Target, a YbjN domain-containing protein from Oscillatoriophycideae: MAEAFDRLTIGMTEKILGYVSSSYKEIGNRTYVFVIDDVKVLLVNNGSSLQFRANFNGDHSLSKANEWNETKRFTRCYVESDGSIVLEADYSFDGGFTIENLVNFLEIFKVSLQTFCSEVL

Starting nanobody (VHH): QVQLQESGGGLVQAGGSLRLSCAASGSTSGIIITDWDRQAPGKQRELVATILRRGITRYADSVKGRFTISRDNAKNTVYLQMNSLKPEDTAVYYCNALRARGVDDFKRYWGQGTQVTVSS

Co-folded model of the target and the binder:
């Protein structure tokens, strides 16, 4: 029976990141930067949820962002006021989680990021 | 570069109030999280309050109902209103901000801290 948790510790976070990234760095207050295929990704643990975020410079298309959101599951993207584009995904700790759940969540984000780089960027 | 300057600390009697300010300057448009942390002598630094770019706030259990974090975007300033202060709130309070912009390294910036002393 997989153990369920209601909070994500530093040790759990580093275990999960070690599975999918060769490098990561804690940058304070339960926040990490890690790398997927040479792309820096932010991990934010706000105590009740986990967010992954990747940012990309440029002057990106609103219509491509809308098409991504219309046709893809599990993530969202948006264009910021300076034209840069963001890919995000969130996981709520409400109701508990297992380490396997969070590894699967990270793997889904990794696949989504790879597709995002080929289709949107 | 982001620079953060705290102010508003001082000596106050238990039950009193203080408002801390954190003025941000430099490349502030990429800030997505601003936190207030505190560190009492001999203790580890702890997160007290968080405000996200879109205004969502979160608090440590020890300060819920007594402290309020808020932001004035026109002044690039985040506030911590501290009411019903207790001696255990005595600490150095640090403002810090997480900037996330483009493919540059994500970076957290820290102020130098402001002392809050609550006497019984």
């Amino acid at each position: 029976m997989a153990e369920a948790f209601d909070r994500l510790t530093i040790g759990m976070t580093e275990k999960i990141l070690g599975y999918v990234s060769s490098s990561y760095k804690e940058i304070g207050n339960r926040t990490y930067v890690f790398v997927i295929d040479d792309v820096k990704v932010l991990l934010v643990n706000n105590g009740s949820s986990l967010q992954f975020r990747a940012n990309f410079n440029g002057d990106h298309s609103l219509s491509k962002a809308n098409e991504w959101n219309e046709t893809k599951r599990f993530t969202r993207c948006y264009v910021e006021s300076d034209g840069s584009i963001v890919l995000e995904a969130d996981y709520s700790f409400d109701g508990g989680f297992t380490i396997e759940n969070l590894v699967n969540f990270l793997e889904i984000f990794k696949v989504s990021l790879q597709t995002f780089c080929s289709e949107v960027l | 570069q982001v620079q953060l300057q705290e102010s508003g600390g001082g000596l106050v009697q238990a039950g009193g109030s203080l408002r801390l300010s954190c003025a941000a300057s430099g490349s502030t448009s990429g800030i997505i999280i601003t936190d207030w942390d505190r560190q009492a002598p001999g203790k580890q630094r702890e997160l007290v309050a968080t405000i996200l770019r879109r205004g969502i706030t979160r608090y440590a259990d020890s300060v819920k109902g007594r402290f309020t974090i808020s932001r004035d975007n026109a002044k690039n300033t985040v506030y911590l209103q501290m009411n019903s202060l207790k001696p255990e709130d005595t600490a150095v309070y640090y403002c810090n901000a997480l900037r996330a912009r483009g493919v540059d390294d994500f970076k957290r910036y820290w102020g130098q801290g402001t002392q809050v002393t609550v006497s019984s």

The site is a set of target strands and their adjoining loops. Nonpolar Ile27, Val33 and Leu42 lie toward one side with Asn29, while Arg53, Asn55 and the acidic Glu80 and Asp82 form a more polar region. In the starting binder, CDR3 covers the nonpolar patch with Leu98 and Phe106 and reaches the acids with Arg101. Binder Asp35, Asp37, Arg45 and Asn96 hydrogen-bond to target Asn29.

Numbering is sequential along each chain, with no antibody scheme. All structures and outcomes here are model predictions, untested by experiment. Each step mutates the parent sequence, the best design so far, and is compared with it.

The first step, I32Y/F106L, ranks lower. Binder Tyr32 still rests on target Arg53 and adds hydrogen bonds to target Gln51 and Glu88. Binder Leu106, however, keeps only Val33 from the target surface that Phe106 covers, which includes Lys40, Leu42 and Asn55. Either mutation could be responsible.

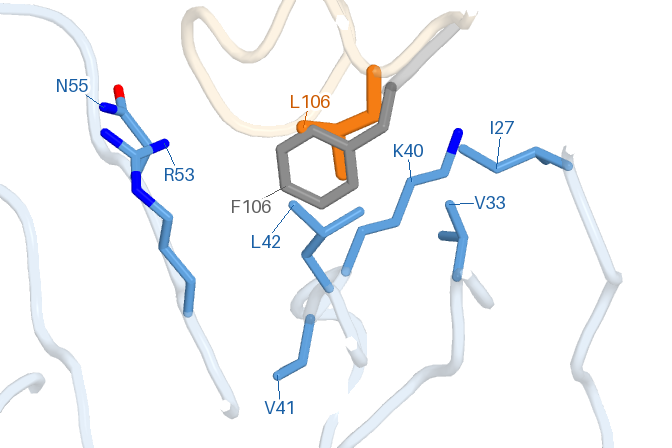
F106L near target Val33, Lys40 and Leu42, with the old side chain gray, the new one orange and target residues blue. Each close-up shows one of several predicted models, with close polar atoms joined by dashes; a bond that most other predictions lack is treated as absent in the text.

R101Y/F106Y is computed to be unfavorable. The variant has no reliable placement on the target, so its contacts cannot be read. Tyrosine lacks the charge with which binder Arg101 pairs with target Glu80 and Asp82, and at 106 it brings a hydroxyl to a largely nonpolar patch.

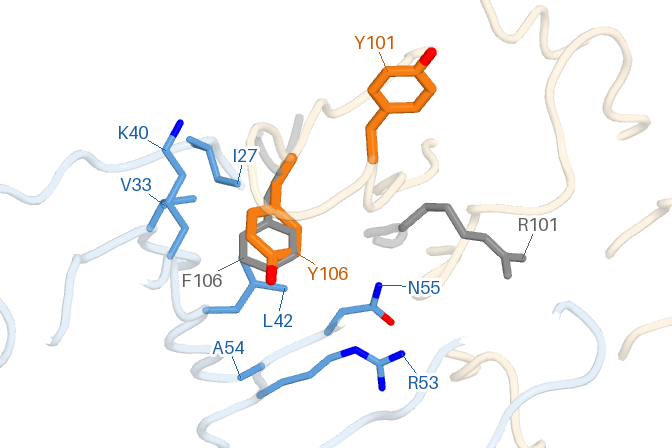
F106Y and R101Y with target Val33, Lys40, Leu42 and Arg53.

G102I/R108S ranks far lower, and again the binding pose is uncertain. Binder Arg108 hydrogen-bonds to target Thr31 and the backbone of target Ile27 and Gly28, a reach serine probably cannot match. Isoleucine also adds bulk where binder Gly102 only brushes target Asn55 and Asn57.

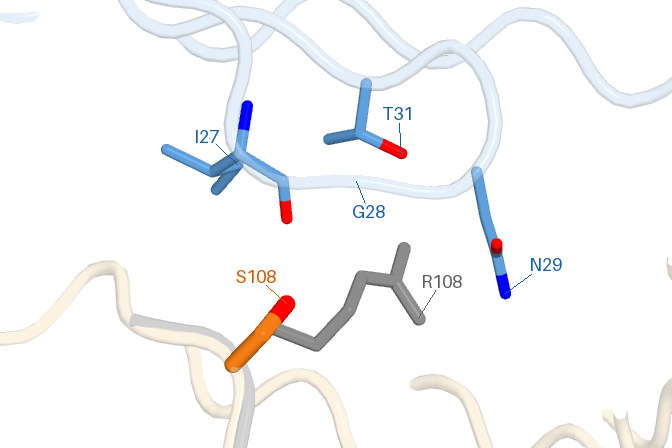
R108S laid onto the parent's pose, beside target Ile27, Gly28, Asn29 and Thr31.

R53S/A100V/F106L underperforms badly in silico, with no dependable pose. Binder Arg53 sits near the like charge of target Arg53 but also forms a salt bridge with target Glu80, and serine would remove both. Valine adds a branch at 100, where alanine scarcely meets the target, and leucine shrinks position 106. Their effects cannot be separated.

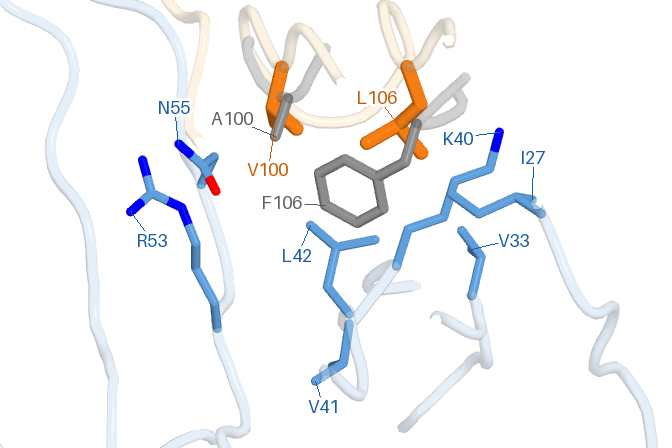
F106L and A100V with target Val33, Leu42, Arg53 and Asn55.

G102H/R108N is expected to hurt greatly, and the complex cannot be modelled with confidence. Asparagine can donate hydrogen bonds but is much shorter than arginine. Because the binder's Gly102 and Arg108 again change together, neither can be blamed alone.

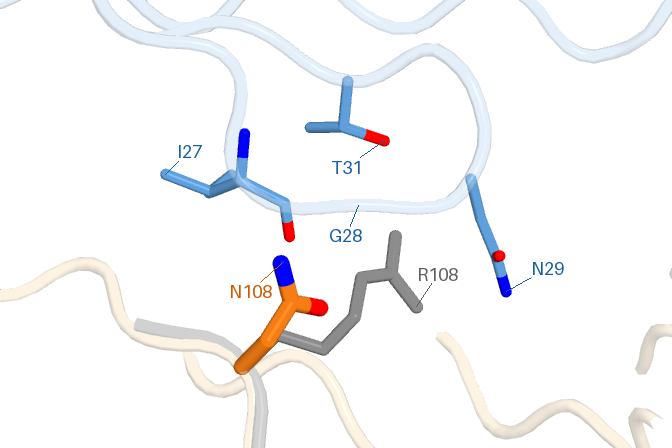
R108N laid onto the parent's pose, next to target Ile27, Gly28, Asn29 and Thr31.

I32Q/R58S/V103Y ranks about level. Binder Gln32 lies against target Arg53 as isoleucine does, and binder Ser58 swaps packing on target Asn46 for a hydrogen bond to its backbone. Where valine makes little contact, binder Tyr103 engages target Asp38, Val39 and Asn57. Binder Arg54 moves near the like-charged target Arg76, which may offset those gains. The starting design remains the parent sequence.

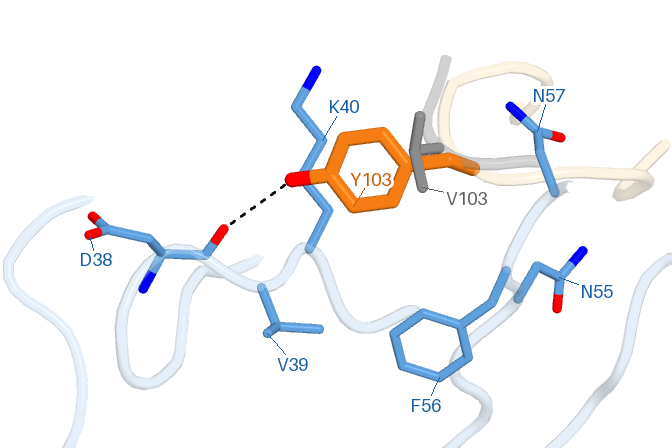
V103Y among target Asp38, Val39, Lys40 and Asn57.

With R101K/V103K, the modelled interaction gets stronger. Binder Lys101 keeps the salt bridge to target Asp82 but gives up target Glu80. Binder Lys103 forms a backbone-to-backbone hydrogen bond with target Asn55, and the backbone of binder Gly102 bonds to the same residue. The gain may therefore come from how the loop lies along the strand. Both lysines enter the parent sequence.

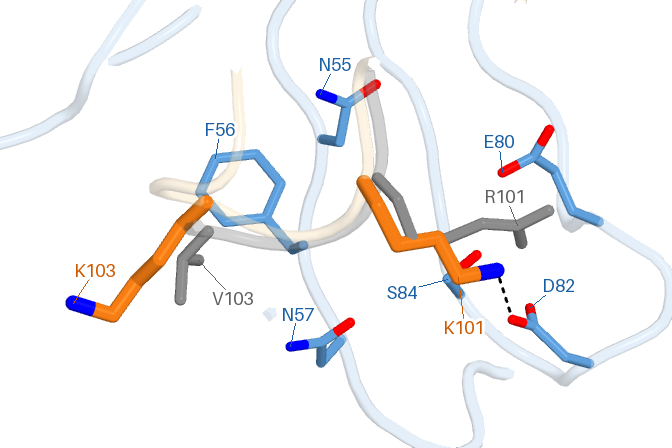
R101K and V103K with target Asn55, Glu80 and Asp82.

L98V/A100Q/F106L is computed to be highly favorable. Unlike alanine, binder Gln100 is long enough to lie across target Arg53, Ala54 and Asn55, and it hydrogen-bonds to that arginine's side chain and backbone. Binder Val98 keeps target Leu42 and trades target Thr31 for Ile27. Binder Leu106 covers target Val33, Lys40 and Leu42, releasing Asn55. Glutamine makes the most visible gain, although this step cannot assign credit. All three mutations are carried forward.

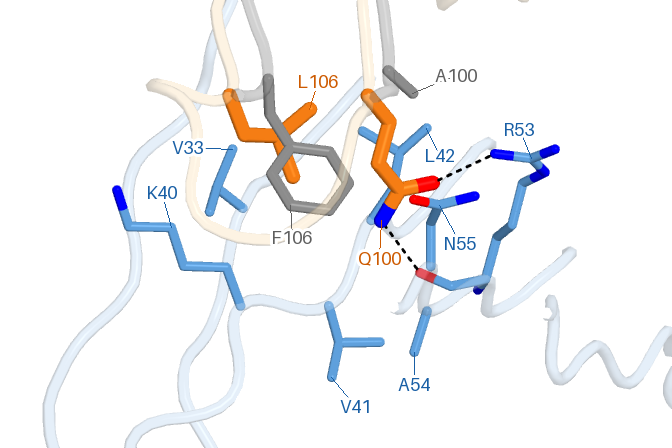
F106L and A100Q with target Val33, Lys40, Leu42, Arg53, Ala54 and Asn55.

N96V ranks much lower and leaves the pose unresolved. Binder Asn96 now only grazes target Asn29, so direct contact explains little. A branched nonpolar side chain may disturb the polar cluster there, or the base of CDR3.

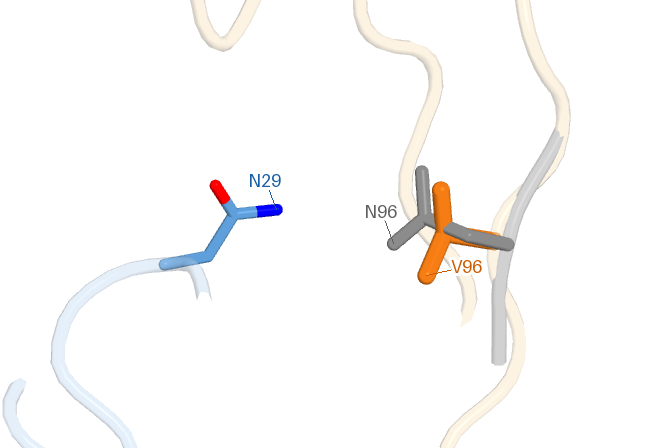
N96V laid onto the parent's pose, beside target Asn29.

Under the reversion L106F, the modelled interaction gets much weaker. Binder Phe106 touches the same target residues as leucine, Val33, Lys40 and Leu42, while binder Leu47 loses its packing on target Asn29. The contacts hardly account for so large a drop, but this single mutation shows that leucine is preferred in the present loop, despite appearing in earlier unfavorable combinations.

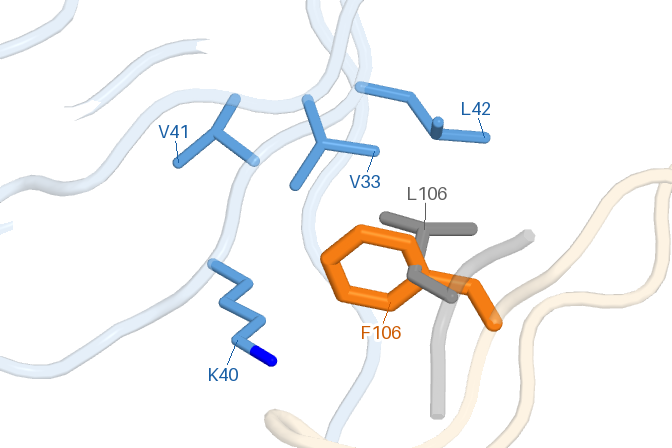
L106F against target Val33, Lys40, Val41 and Leu42.

D35N is computed to be strongly unfavorable. Binder Asp35 hydrogen-bonds to target Asn29, whereas the similarly sized asparagine makes only a glancing contact. The carboxylate is plausibly the better acceptor for that target amide. Binder Val98 also leaves target Leu42, and new backbone bonds from binder Lys103 to target Lys40 and Asn55 do not compensate.

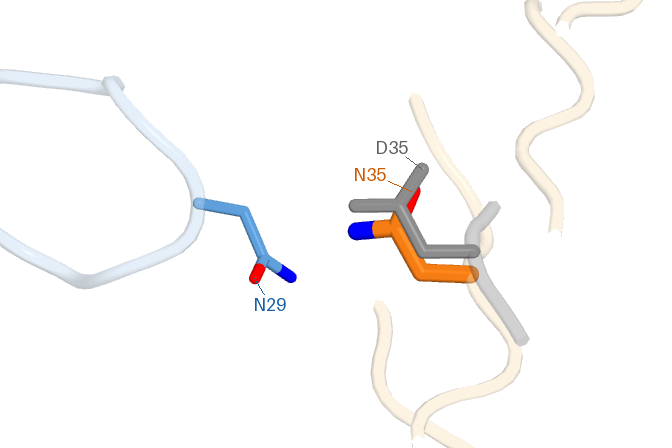
D35N beside target Asn29.

K101R/G102S underperforms in silico. Binder Arg101 bridges both target Glu80 and Asp82, but loses lysine's contacts with target Asn57 and Ser84. Binder Ser102 exchanges glycine's backbone bond to target Asn55 for packing on target Phe56 and hydrogen bonds to Asn57. Added polar contacts do not guarantee a better design.

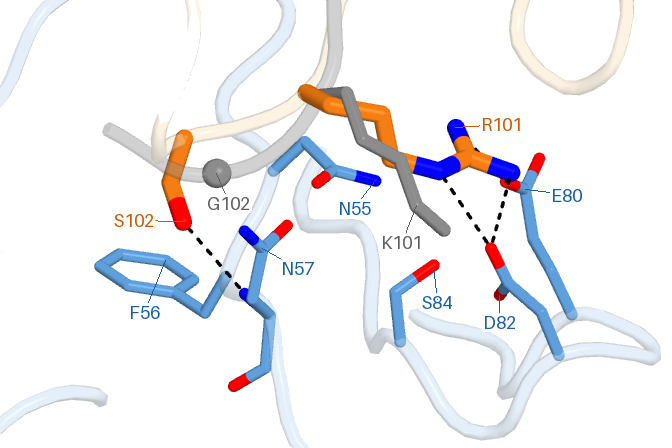
K101R and G102S with target Asn55, Phe56, Asn57, Glu80 and Asp82.

G102N is expected to hurt considerably. Binder Asn102 retains the backbone bond to target Asn55 and adds contact with target Asn57, so lost contacts are not the explanation. Glycine may allow a backbone shape that other residues adopt only with strain.

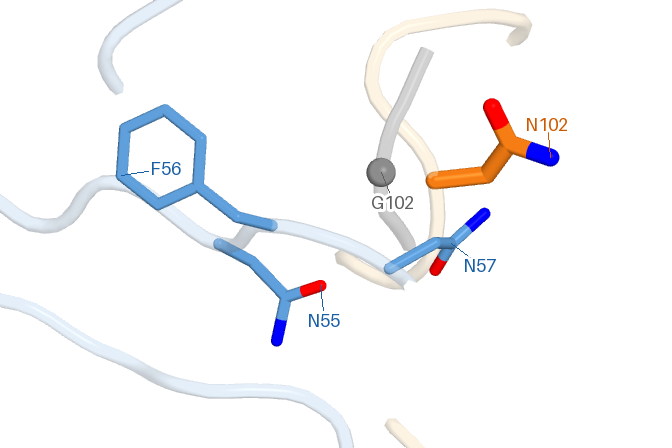
G102N next to target Asn55, Phe56 and Asn57.

G102S on its own ranks far lower. Binder Ser102 likewise keeps the bond to target Asn55 and gains hydrogen bonds to target Asn57, so even a small side chain seems costly here. The drop exceeds that of K101R/G102S, suggesting that serine causes the loss in that pair and arginine softens it.

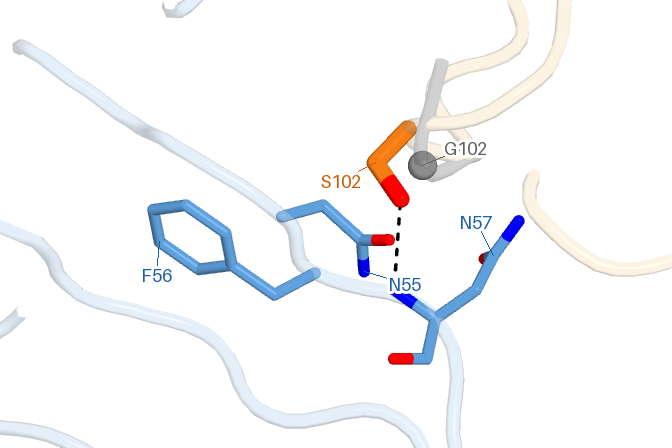
G102S alongside target Asn55, Phe56 and Asn57.

L106Y is computed to be very unfavorable. Binder Tyr106 retains leucine's partners on the target, Val33, Lys40 and Leu42, and adds Val41. Since phenylalanine also does poorly, the ring is a likelier problem than the hydroxyl alone.

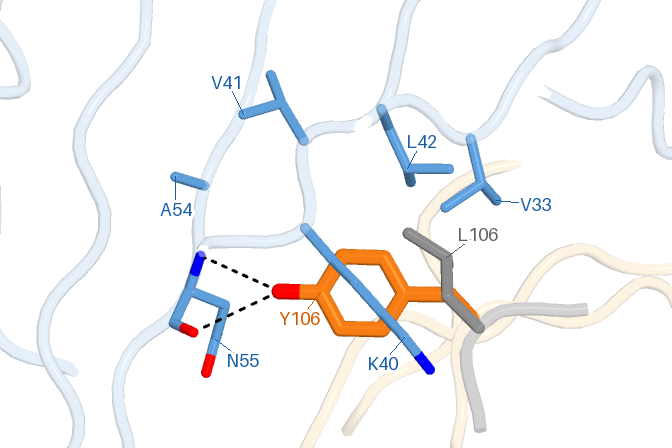
L106Y over target Val33, Lys40, Val41 and Leu42.

K107S outperforms the parent sequence in silico. Neither lysine nor serine does more than skim target Ile27. Elsewhere, binder Lys103 gains packing on target Val39 and backbone bonds to target Lys40 and Asn55, while binder Ile32, Ile33 and Val98 shed some packing. The same Lys103 contacts appear with D35N, so they cannot by themselves explain the improvement, which may be indirect. Ser107 is kept.

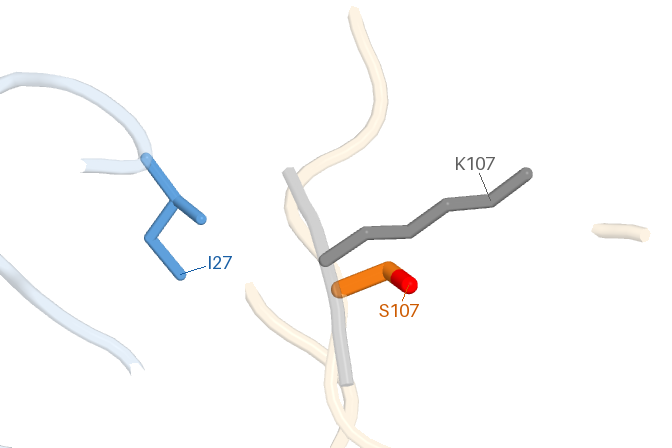
K107S near target Ile27.

With L106W, the modelled interaction gets far weaker. Binder Trp106 reaches target Ile27 and keeps Val33 and Lys40, but leaves Val41 and Leu42. Binder Asp104 also loses its backbone bond to target Lys40. As with the other aromatics, the ring may fit this patch less well than a smaller, flexible side chain.

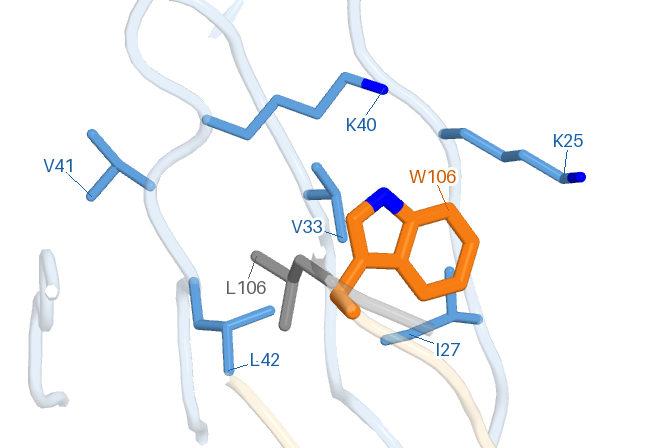
L106W with target Ile27, Val33, Lys40, Val41 and Leu42.

D35G/G102D ranks much lower, and the binder shifts on the target. Binder Gly35 makes no stable contact, and binder Asp37 also loses its hydrogen bond to target Asn29. Binder Asp102 engages target Asn57 in place of Asn55. Both positions have already proved sensitive alone, so both may contribute.

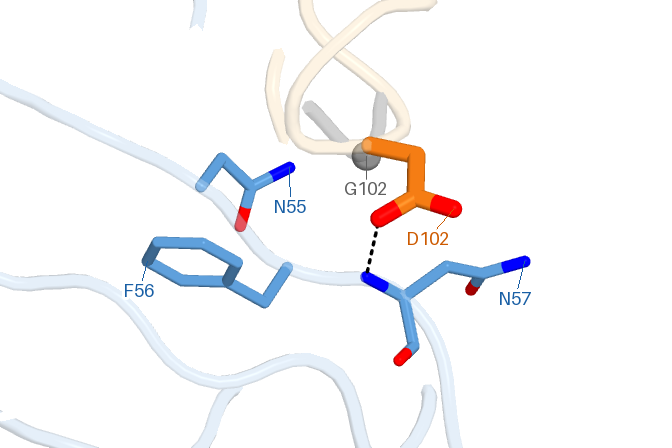
G102D beside target Asn55, Phe56 and Asn57.

The best design carries L98V/A100Q/R101K/V103K/F106L/K107S, all in CDR3. It ranks far higher than the start, and its interface is predicted with confidence.

Final nanobody: QVQLQESGGGLVQAGGSLRLSCAASGSTSGIIITDWDRQAPGKQRELVATILRRGITRYADSVKGRFTISRDNAKNTVYLQMNSLKPEDTAVYYCNAVRQKGKDDLSRYWGQGTQVTVSS

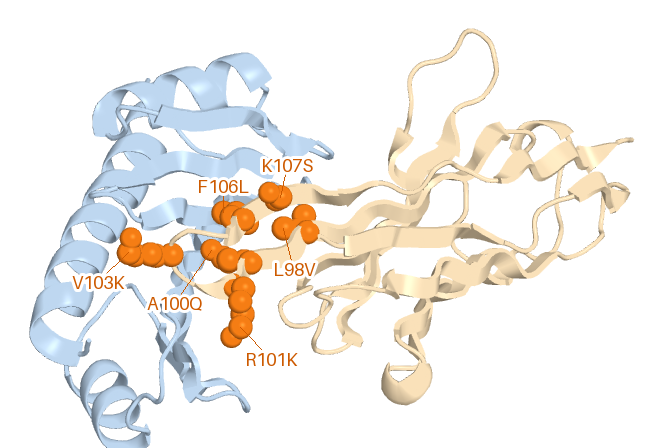
The final complex, with the target pale blue, the binder pale orange and side chains that differ from the start as orange spheres.

The predictions favor a polar cluster around target Asn29, with binder Asp35 and Asn96 retained alongside Asp37. They favor a long hydrogen-bond donor, binder Arg108, beside target Ile27 to Thr31, although it is only ever replaced together with Gly102. On the nonpolar patch around target Val33 and Leu42, they prefer leucine at binder position 106, accompanied by Val98.

On the polar side, the best design uses binder Gln100 across target Arg53 to Asn55, and basic residues at binder positions 53, 54 and 101 against target Glu80 and Asp82. These are supported as a set more than individually. Binder Gly102, Lys103 and Asp104 lay their backbone against target Asn55 and Lys40, and serine is preferred to lysine at binder position 107. The predictions argue against aromatics at 106 in this loop, any tested side chain at 102, loss of the carboxylate at 35, and valine at 96, even when a mutation adds contacts.